# A two-helix minibinder on a DUF1761 protein

The surface this binder covers is mostly a hydrophobic stretch of helices and loops, with a cluster of glutamates and lysine at one end. It belongs to a DUF1761 domain-containing protein from Bacteroidota. Nothing here is measured: every structure and every effect on binding is a model's prediction.

Target sequence: MENLAINHLAVFAAALSDFVVGALWYSPLLFVKVWMKETGITEEKMKKDNALVKYGLTFVFSLIITYNLAFFLGDPMMELSDYLLYSFLAGFGWASMAVGILSLFEMRGWKLMLINWGYVTVAFVVKGLILGLWR

Starting binder, 68 residues: LELLKKLFKKLLKMVKDEIKKVKKKIKKAKKAGDEKEAEDNEFYLKTYQGAAAMIEIILALIDFHLHQ

This is the structural model for those sequences.
Amino acid sequence: MENLAINHLAVFAAALSDFVVGALWYSPLLFVKVWMKETGITEEKMKKDNALVKYGLTFVFSLIITYNLAFFLGDPMMELSDYLLYSFLAGFGWASMAVGILSLFEMRGWKLMLINWGYVTVAFVVKGLILGLWR
Amino acid sequence: LELLKKLFKKLLKMVKDEIKKVKKKIKKAKKAGDEKEAEDNEFYLKTYQGAAAMIEIILALIDFHLHQ
């Protein structure tokens, strides 16, 4: 229950893993085409976006998420399965459901919500895996 | 920690293989004169290359820790 239980290298790695999960999840291999149809965002618009600001802020947000997740998982006596379960509960039960609430009032379609829920949940579980295997 | 290293090495291999496939798509699209297809895949190539770079950083952090 001490701050000294947090492995800062593992947190940094888990924060970086968000880029890997996002790049693959929103790629032509998986969901980018459905995502573009549901959002109306084109490849041309994505190319014009300020990548430095977007990825820089994404990393800061990911780092904040990962430190908070590490505090939530701060008992080093927990098993890896508990790391994965609690990461899933945080990712699906908290983060994805918050995204869902906002998506309803922004009038987003159900396909877009499912795509985003999948990304958020997988990203959190990957962070939990990293934190659990790198205590 | 060794298991985590093995997992990311395997993932890096998968991403690098996909990079090779996308480079071939770009070459074919340019030969066919399909500039939109080439440009779209060049955007995706950069994204895959970014993912590979992140995995390489993660592996470097693991290696640094293992040598402490």

Each mutant is built on the best design so far, the incumbent, and compared with it. All changes are in the binder.

## The hydrophobic face and its edges

How does a mutant with L1->I, L7->D, L11->N and Y44->H compare with the starting design? L1 meets target L133 and W134, while L7 grazes target L129 and L133, and L11 grazes target V20 and L24. Y44 rests on target P28, V32 and E43, hydrogen-bonding to the last.

It is predicted to do far worse, and no reliable complex emerges. Polar groups beside a greasy surface may be costly, as may the smaller ring at 44.

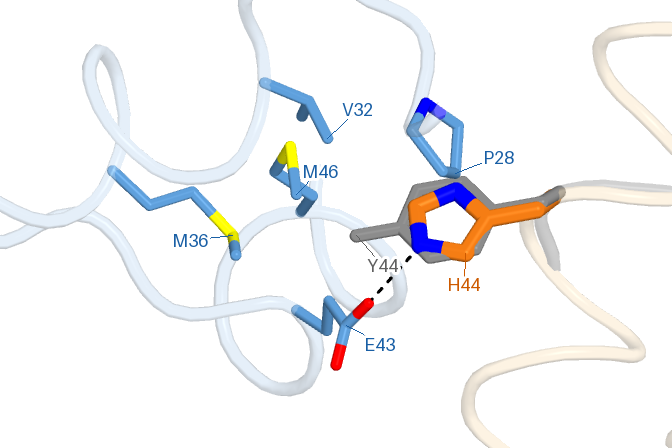
Y44->H beside target P28, V32 and E43, with the old side chain gray, the new one orange and target residues blue. These views use one predicted model apiece and draw its polar contacts as dashes; only those that persist from model to model count as bonds in the text.

What would you expect M54->I and L66->E to do to binding strength? Both lie in the second helix, where M54 touches target F19 and L66 has no lasting partner.

They probably strengthen it, and this mutant becomes the incumbent. I54 reaches target L16, F19 and V20, although binder I57 loosens from target L16. E66 stays clear of the target. The branched isoleucine plausibly fits this patch better, but the two changes are not tested apart.

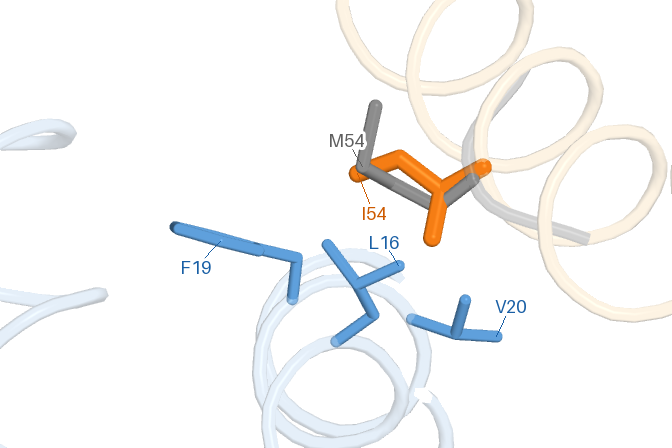
M54->I with target L16, F19 and V20.

How does L1->M affect the favourability of binding? This terminal leucine leans on target W134 and forms a backbone hydrogen bond with target L133.

Predicted favourability goes up, and M1 is carried forward. It still meets target W134, but the hydrogen bond disappears and binder H65 leaves target L9. Flexible methionine may settle more easily against the indole ring; the contacts alone do not explain the gain.

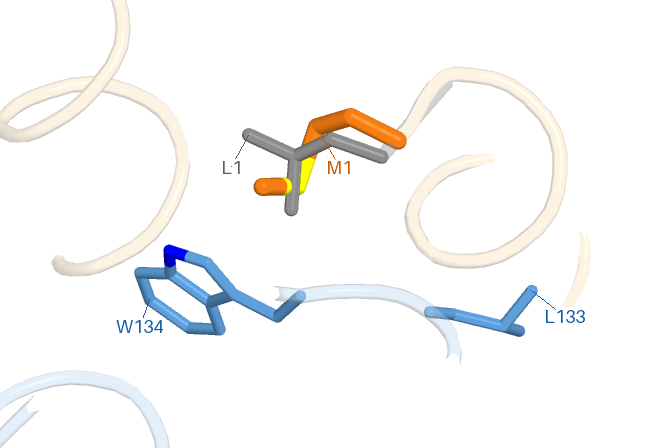
L1->M with target L133 and W134.

How do I54->W, I58->T, L61->W and F64->I fare against the incumbent? Along the second helix, I54 covers target L16, F19 and V20, I58 covers target A13, L16 and S17, L61 covers target F12 and A13, and F64 covers target L9.

The mutant probably underperforms by a wide margin, with no dependable binding arrangement. Two bulky tryptophans and a polar threonine could spoil the close fit between helices.

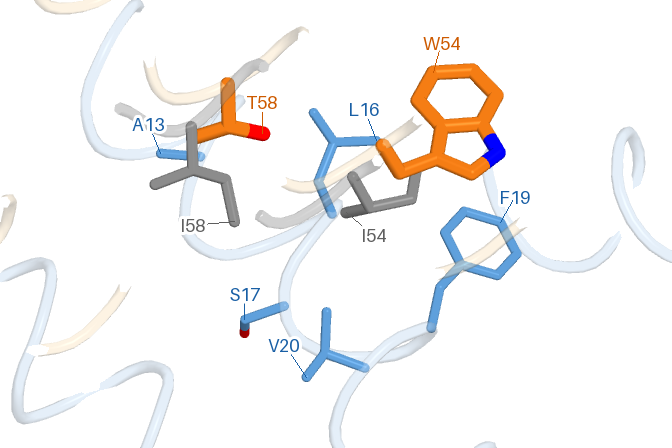
I54->W and I58->T with target A13, L16, S17, F19 and V20.

## The charged end and the flanking contacts

What might K36->H and D40->H do to binding strength? K36 forms a salt bridge with target E43. D40 forms one with target K47, but also sits near the like charges of target E43 and E44.

They probably weaken it. H36 has no stable partner, while H40 touches and hydrogen-bonds to target E43. Largely neutral histidines apparently cannot make up for the lost salt bridges.

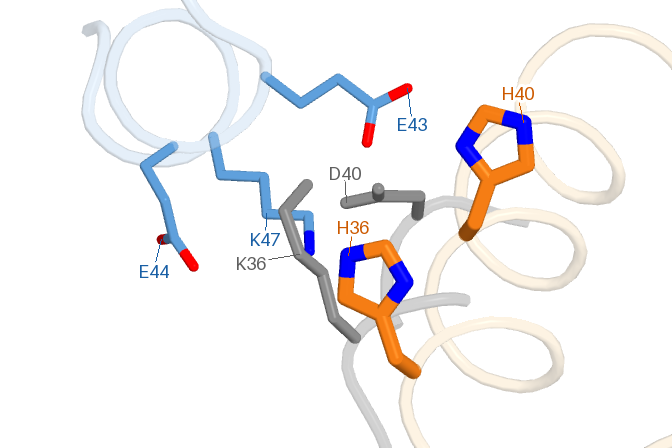
K36->H and D40->H near target E43, E44 and K47.

Does F43->Y shift the favourability of binding? The binder's phenylalanine lies against target M46 and K47.

Predicted favourability is essentially unaffected, so the incumbent stays. Tyrosine keeps the same partners, suggesting that the ring does the work and the hydroxyl adds little.

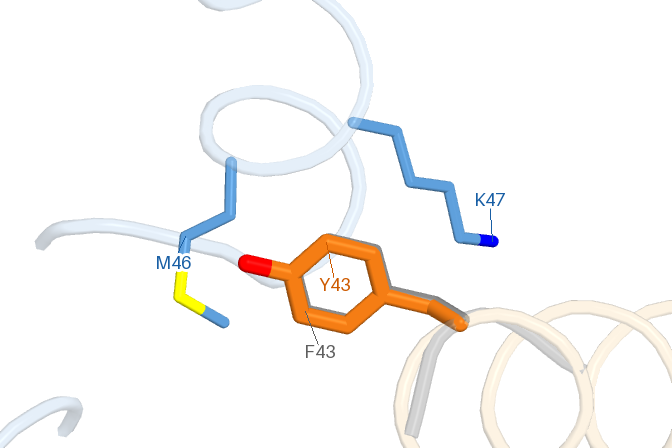
F43->Y with target M46 and K47.

Where do M1->F and Y48->M leave the binder relative to the incumbent? M1 touches target W134, and Y48 nestles among target L24, S27 and L29.

Probably far behind, as the model cannot place it with confidence. Methionine may lack the broad face this loop needs, although the rigid ring at position 1 could also be responsible.

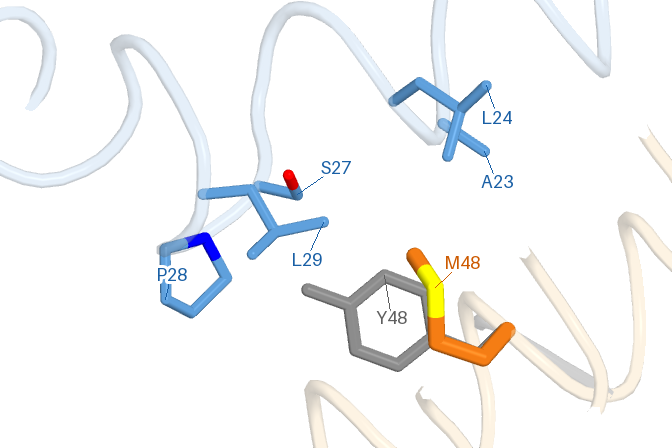
Y48->M laid onto the incumbent's pose, with target L24, S27, P28 and L29.

Would L3->M alter binding strength? L3, at the start of the first helix, contacts target L133.

It probably does nothing much, and L3 stays. Methionine meets the same target leucine, so either of these similarly sized hydrophobic side chains seems to serve.

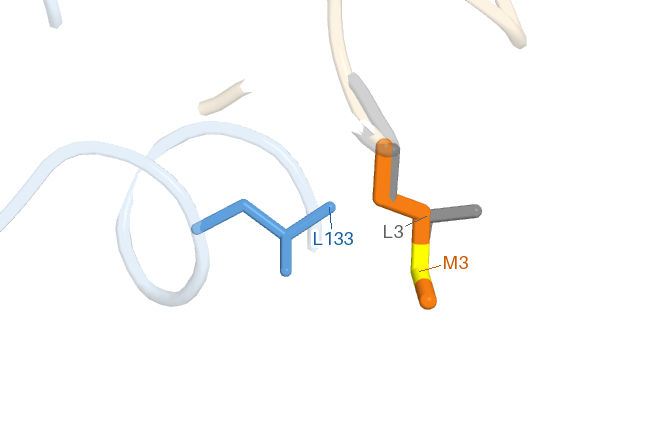
L3->M with target L133.

What happens to favourability when F43->Y is paired with Q49->E? F43 rests on target M46 and K47, whereas Q49 makes no persistent contact.

It is predicted to stay about level, and neither change is kept. Y43 retains both partners and E49 finds none, so the added charge presumably has little to act on.

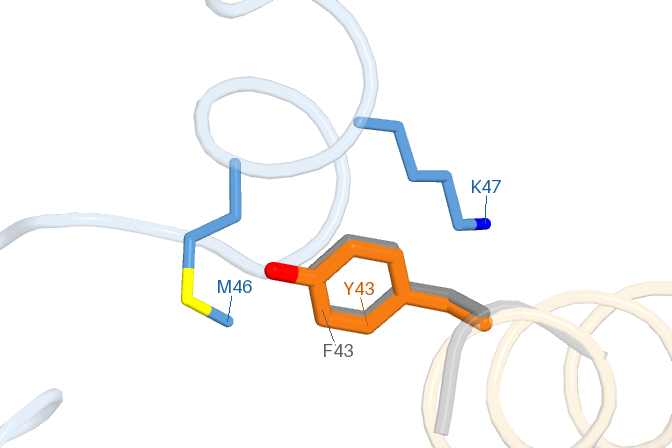
F43->Y beside target M46 and K47.

How does F64->W measure up to the incumbent? F64, near the end of the second helix, touches target L9.

It probably matches the incumbent, which is retained. W64 still meets target L9 and binder H65 joins it, while binder L61 loses target A13. This edge seems to have room for a larger ring without rewarding it.

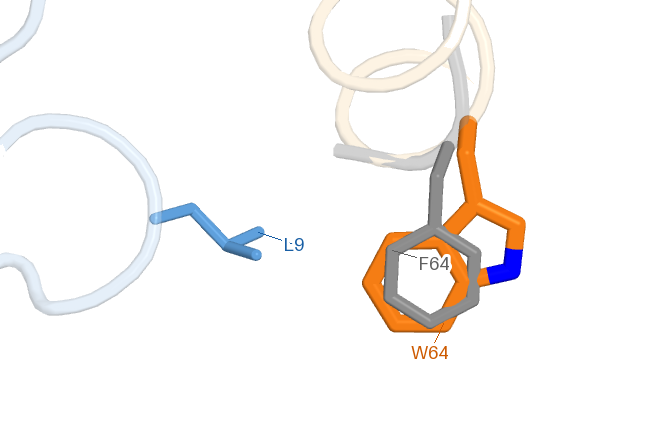
F64->W with target L9.

## The target's loops and neighbouring helices

What do you expect of binding strength with E18->P, D40->L, Y48->R and I58->T? E18 touches target L29, and D40 pairs with target K47. Y48 contacts target L24, S27 and L29, and I58 contacts target A13, L16 and S17.

It probably drops sharply, and no convincing complex forms. Proline can break the first helix, leucine cannot form a salt bridge, and arginine and threonine bring polarity to mostly hydrophobic sites. Any of these could contribute.

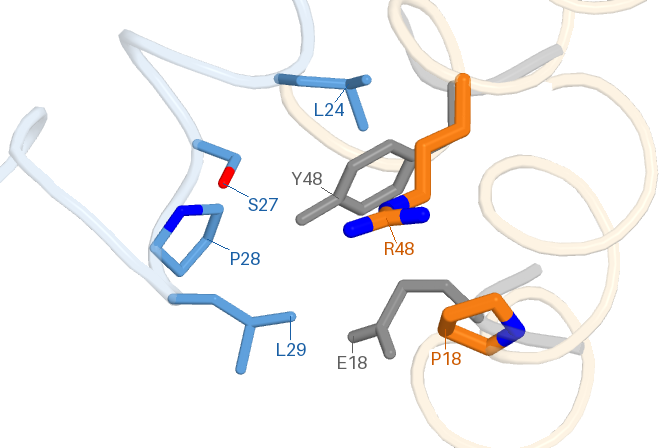
Y48->R and E18->P with target L24, S27, P28 and L29.

How is favourability affected by L4->Y, L11->M, E39->L and I57->V? L4 sits against target I130, L133 and W134. The others make only glancing contact: L11 with target V20 and L24, E39 with target K47, and I57 with target L16.

Predicted favourability falls steeply, and the binder's position becomes uncertain. L4 is the most engaged of these residues, so crowding by tyrosine is a reasonable but unproven suspect.

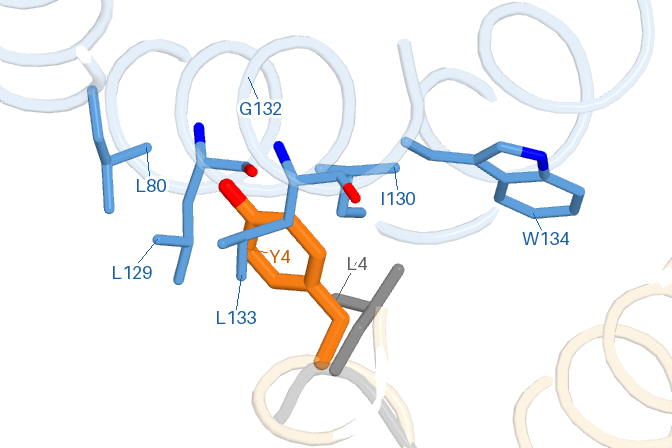
L4->Y laid onto the incumbent's pose, with target I130, L133 and W134.

How does the combination F8->L, F43->Y, T47->S and Q49->E compare with the incumbent? F8 touches target I130, F43 touches target M46 and K47, T47 touches target A23, and Q49 has no regular partner.

It probably outperforms the incumbent, and all four changes are carried forward. L8 leaves the target, S47 only brushes target A23, Y43 keeps its partners and E49 has none. Binder A51 gains target V20 and H65 gains target L9, while I58 loses target S17 and L61 loses target A13.

Since Y43 and E49 made no difference earlier, the smaller side chains at 8 and 47 may let the helices reseat, though neither is tested alone.

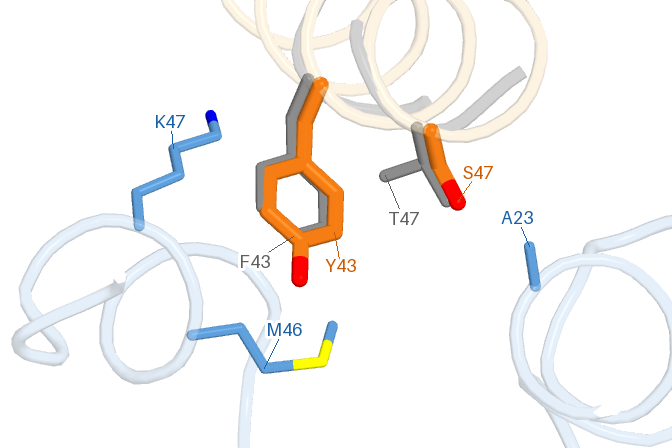
F43->Y and T47->S with target A23, M46 and K47.

What would M1->K, L4->A, E39->Y and I55->M do to binding strength? M1 meets target W134, L4 meets target L133 and W134, E39 lies near the like-charged target E44, and I55 meets target V20.

They probably weaken it greatly. K1 and M55 keep their partners, and Y39 rests on target E44 and K47, but A4 scarcely reaches target L133. Binder L3 loses that leucine too, and the K36 and D40 salt bridges vanish. Both ends seem to loosen, despite new contacts from binder L11 to target L24 and binder L61 to target L9.

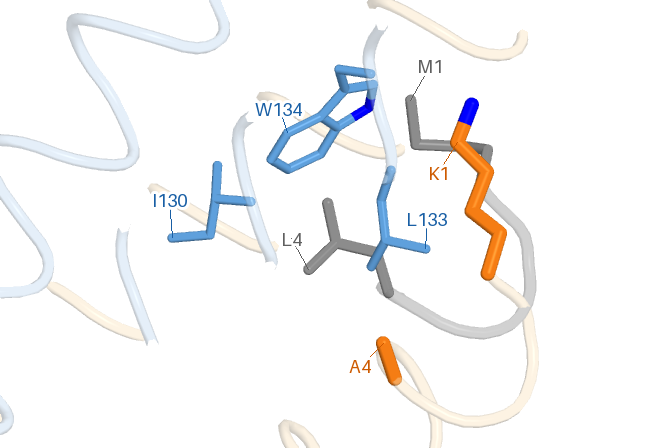
L4->A and M1->K with target I130, L133 and W134.

Which way does favourability move with E18->W, E39->Q, Y44->I and I54->S? E18 touches target L29, and E39 is close to target E44. Y44 contacts target P28, V32 and E43, and I54 spans target L16, F19 and V20.

It goes far down in the prediction. W18 adds target L24, Q39 meets target E43, and binder Y43 and Y48 gain contacts. Yet I44 keeps only target V32, S54 loses target V20, and binder L3, L4 and D40 each shed a partner. The gains apparently cannot replace well-filled sites at 44 and 54.

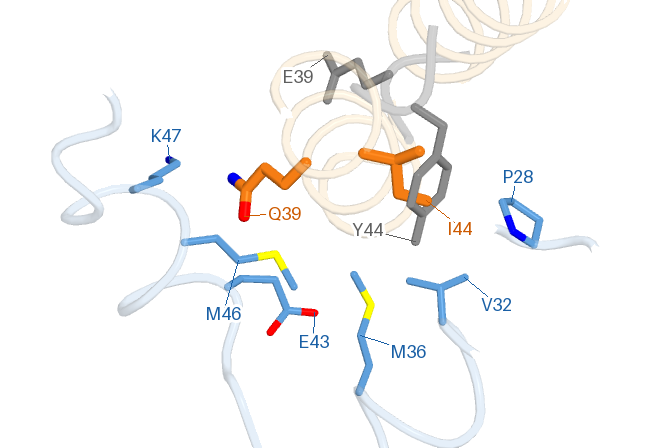
Y44->I and E39->Q with target P28, V32, E43 and K47.

How do Y43->E and Y48->R stand against the incumbent? Y43 lies on target M46 and K47. Y48 contacts target L24, S27 and L29, and now hydrogen-bonds to that serine.

They probably fall far short, yielding no trustworthy complex. Charged side chains seem poor substitutes for these rings. Every mutant that replaces Y48 fares badly, although each carries other changes too.

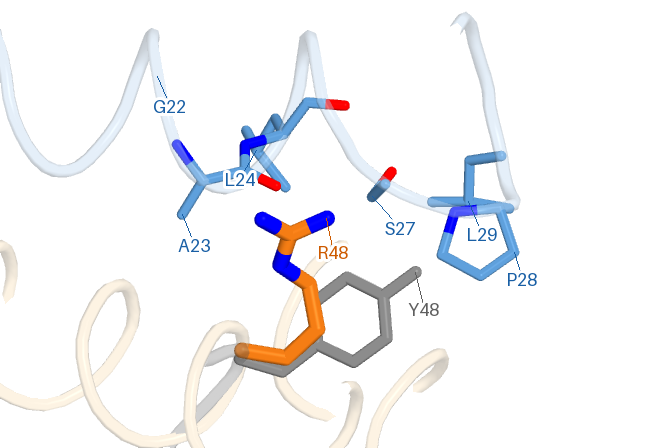
Y48->R laid onto the incumbent's pose, with target L24, S27, P28 and L29.

## The middle of the interface and its two ends

What effect on binding strength would you expect from E39->Y and A51->I? E39 neighbours target E44, and the small A51 sits against target V20.

Probably a large weakening. Y39 contacts target K47, with a hydrogen bond involving backbone, and I51 reaches target V20, A23 and L24. However, binder Y48 loses target L24 and D40 loses its salt bridge. The larger side chains may displace useful neighbours, so extra contact need not mean a better fit.

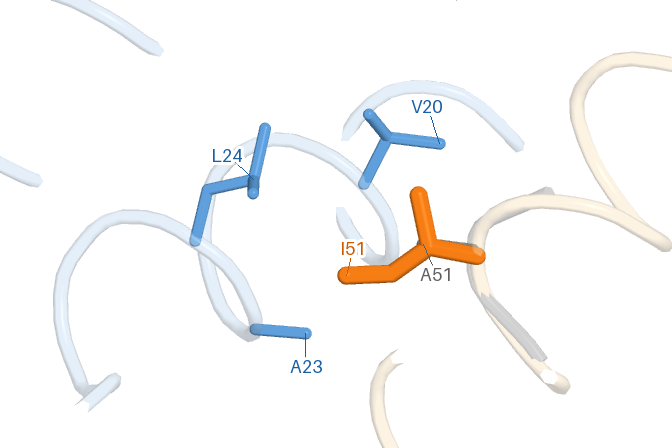
A51->I with target V20, A23 and L24.

How does favourability respond to D40->L and L61->Q? D40 touches target E43 and pairs with target K47, while L61 rests on target F12.

It is predicted to go down. L40 still touches target E43 and Q61 still touches target F12. Binder E39 takes over the salt bridge, and M14 reaches target L24. But binder K36 and Y44 lose their polar bonds to target E43, and Y43 leaves target K47. A disturbed charge network and an amide on a greasy patch are both plausible costs.

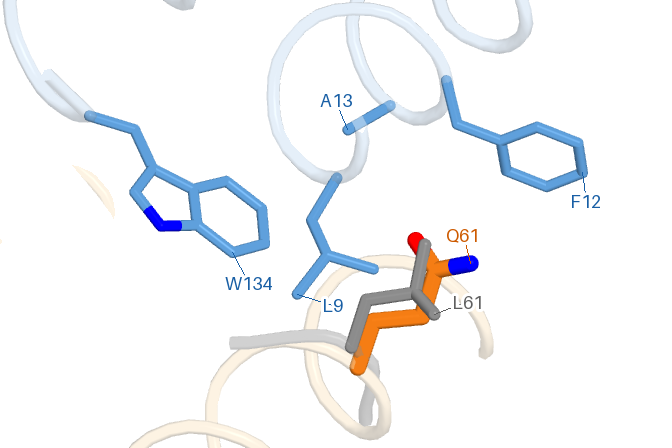
L61->Q with target L9, F12, A13 and W134.

## What this target wants

The best design carries L1->M, F8->L, F43->Y, T47->S, Q49->E, M54->I and L66->E. It is predicted to be far better than the start, with a confidently modelled interface.

Final sequence: MELLKKLLKKLLKMVKDEIKKVKKKIKKAKKAGDEKEAEDNEYYLKSYEGAAAIIEIILALIDFHEHQ

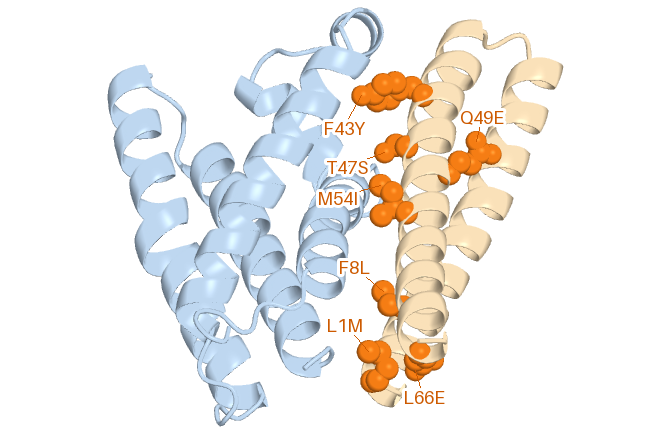
The final complex, with the target pale blue, the binder pale orange and side chains that differ from the start as orange spheres.

The predictions favor a close-fitting hydrophobic stripe of binder A51, I54, I55, I58 and L61 along the target helix from F12 to V20. At one end, they favor methionine at binder position 1 and leucine at 4 against target W134, with leucine or methionine at 3. At the other, they favor binder tyrosines 44 and 48 around the target's S27 to L29 loop, either phenylalanine or tyrosine at 43, and K36 and D40 paired with target E43 and K47. Smaller residues at binder positions 8 and 47 may help.

The predictions argue against polar or oversized residues in the stripe, resizing binder L4, replacing the tyrosine rings with non-aromatic side chains and giving up the salt bridges. These cautions come from combined changes, so the share of each position remains uncertain.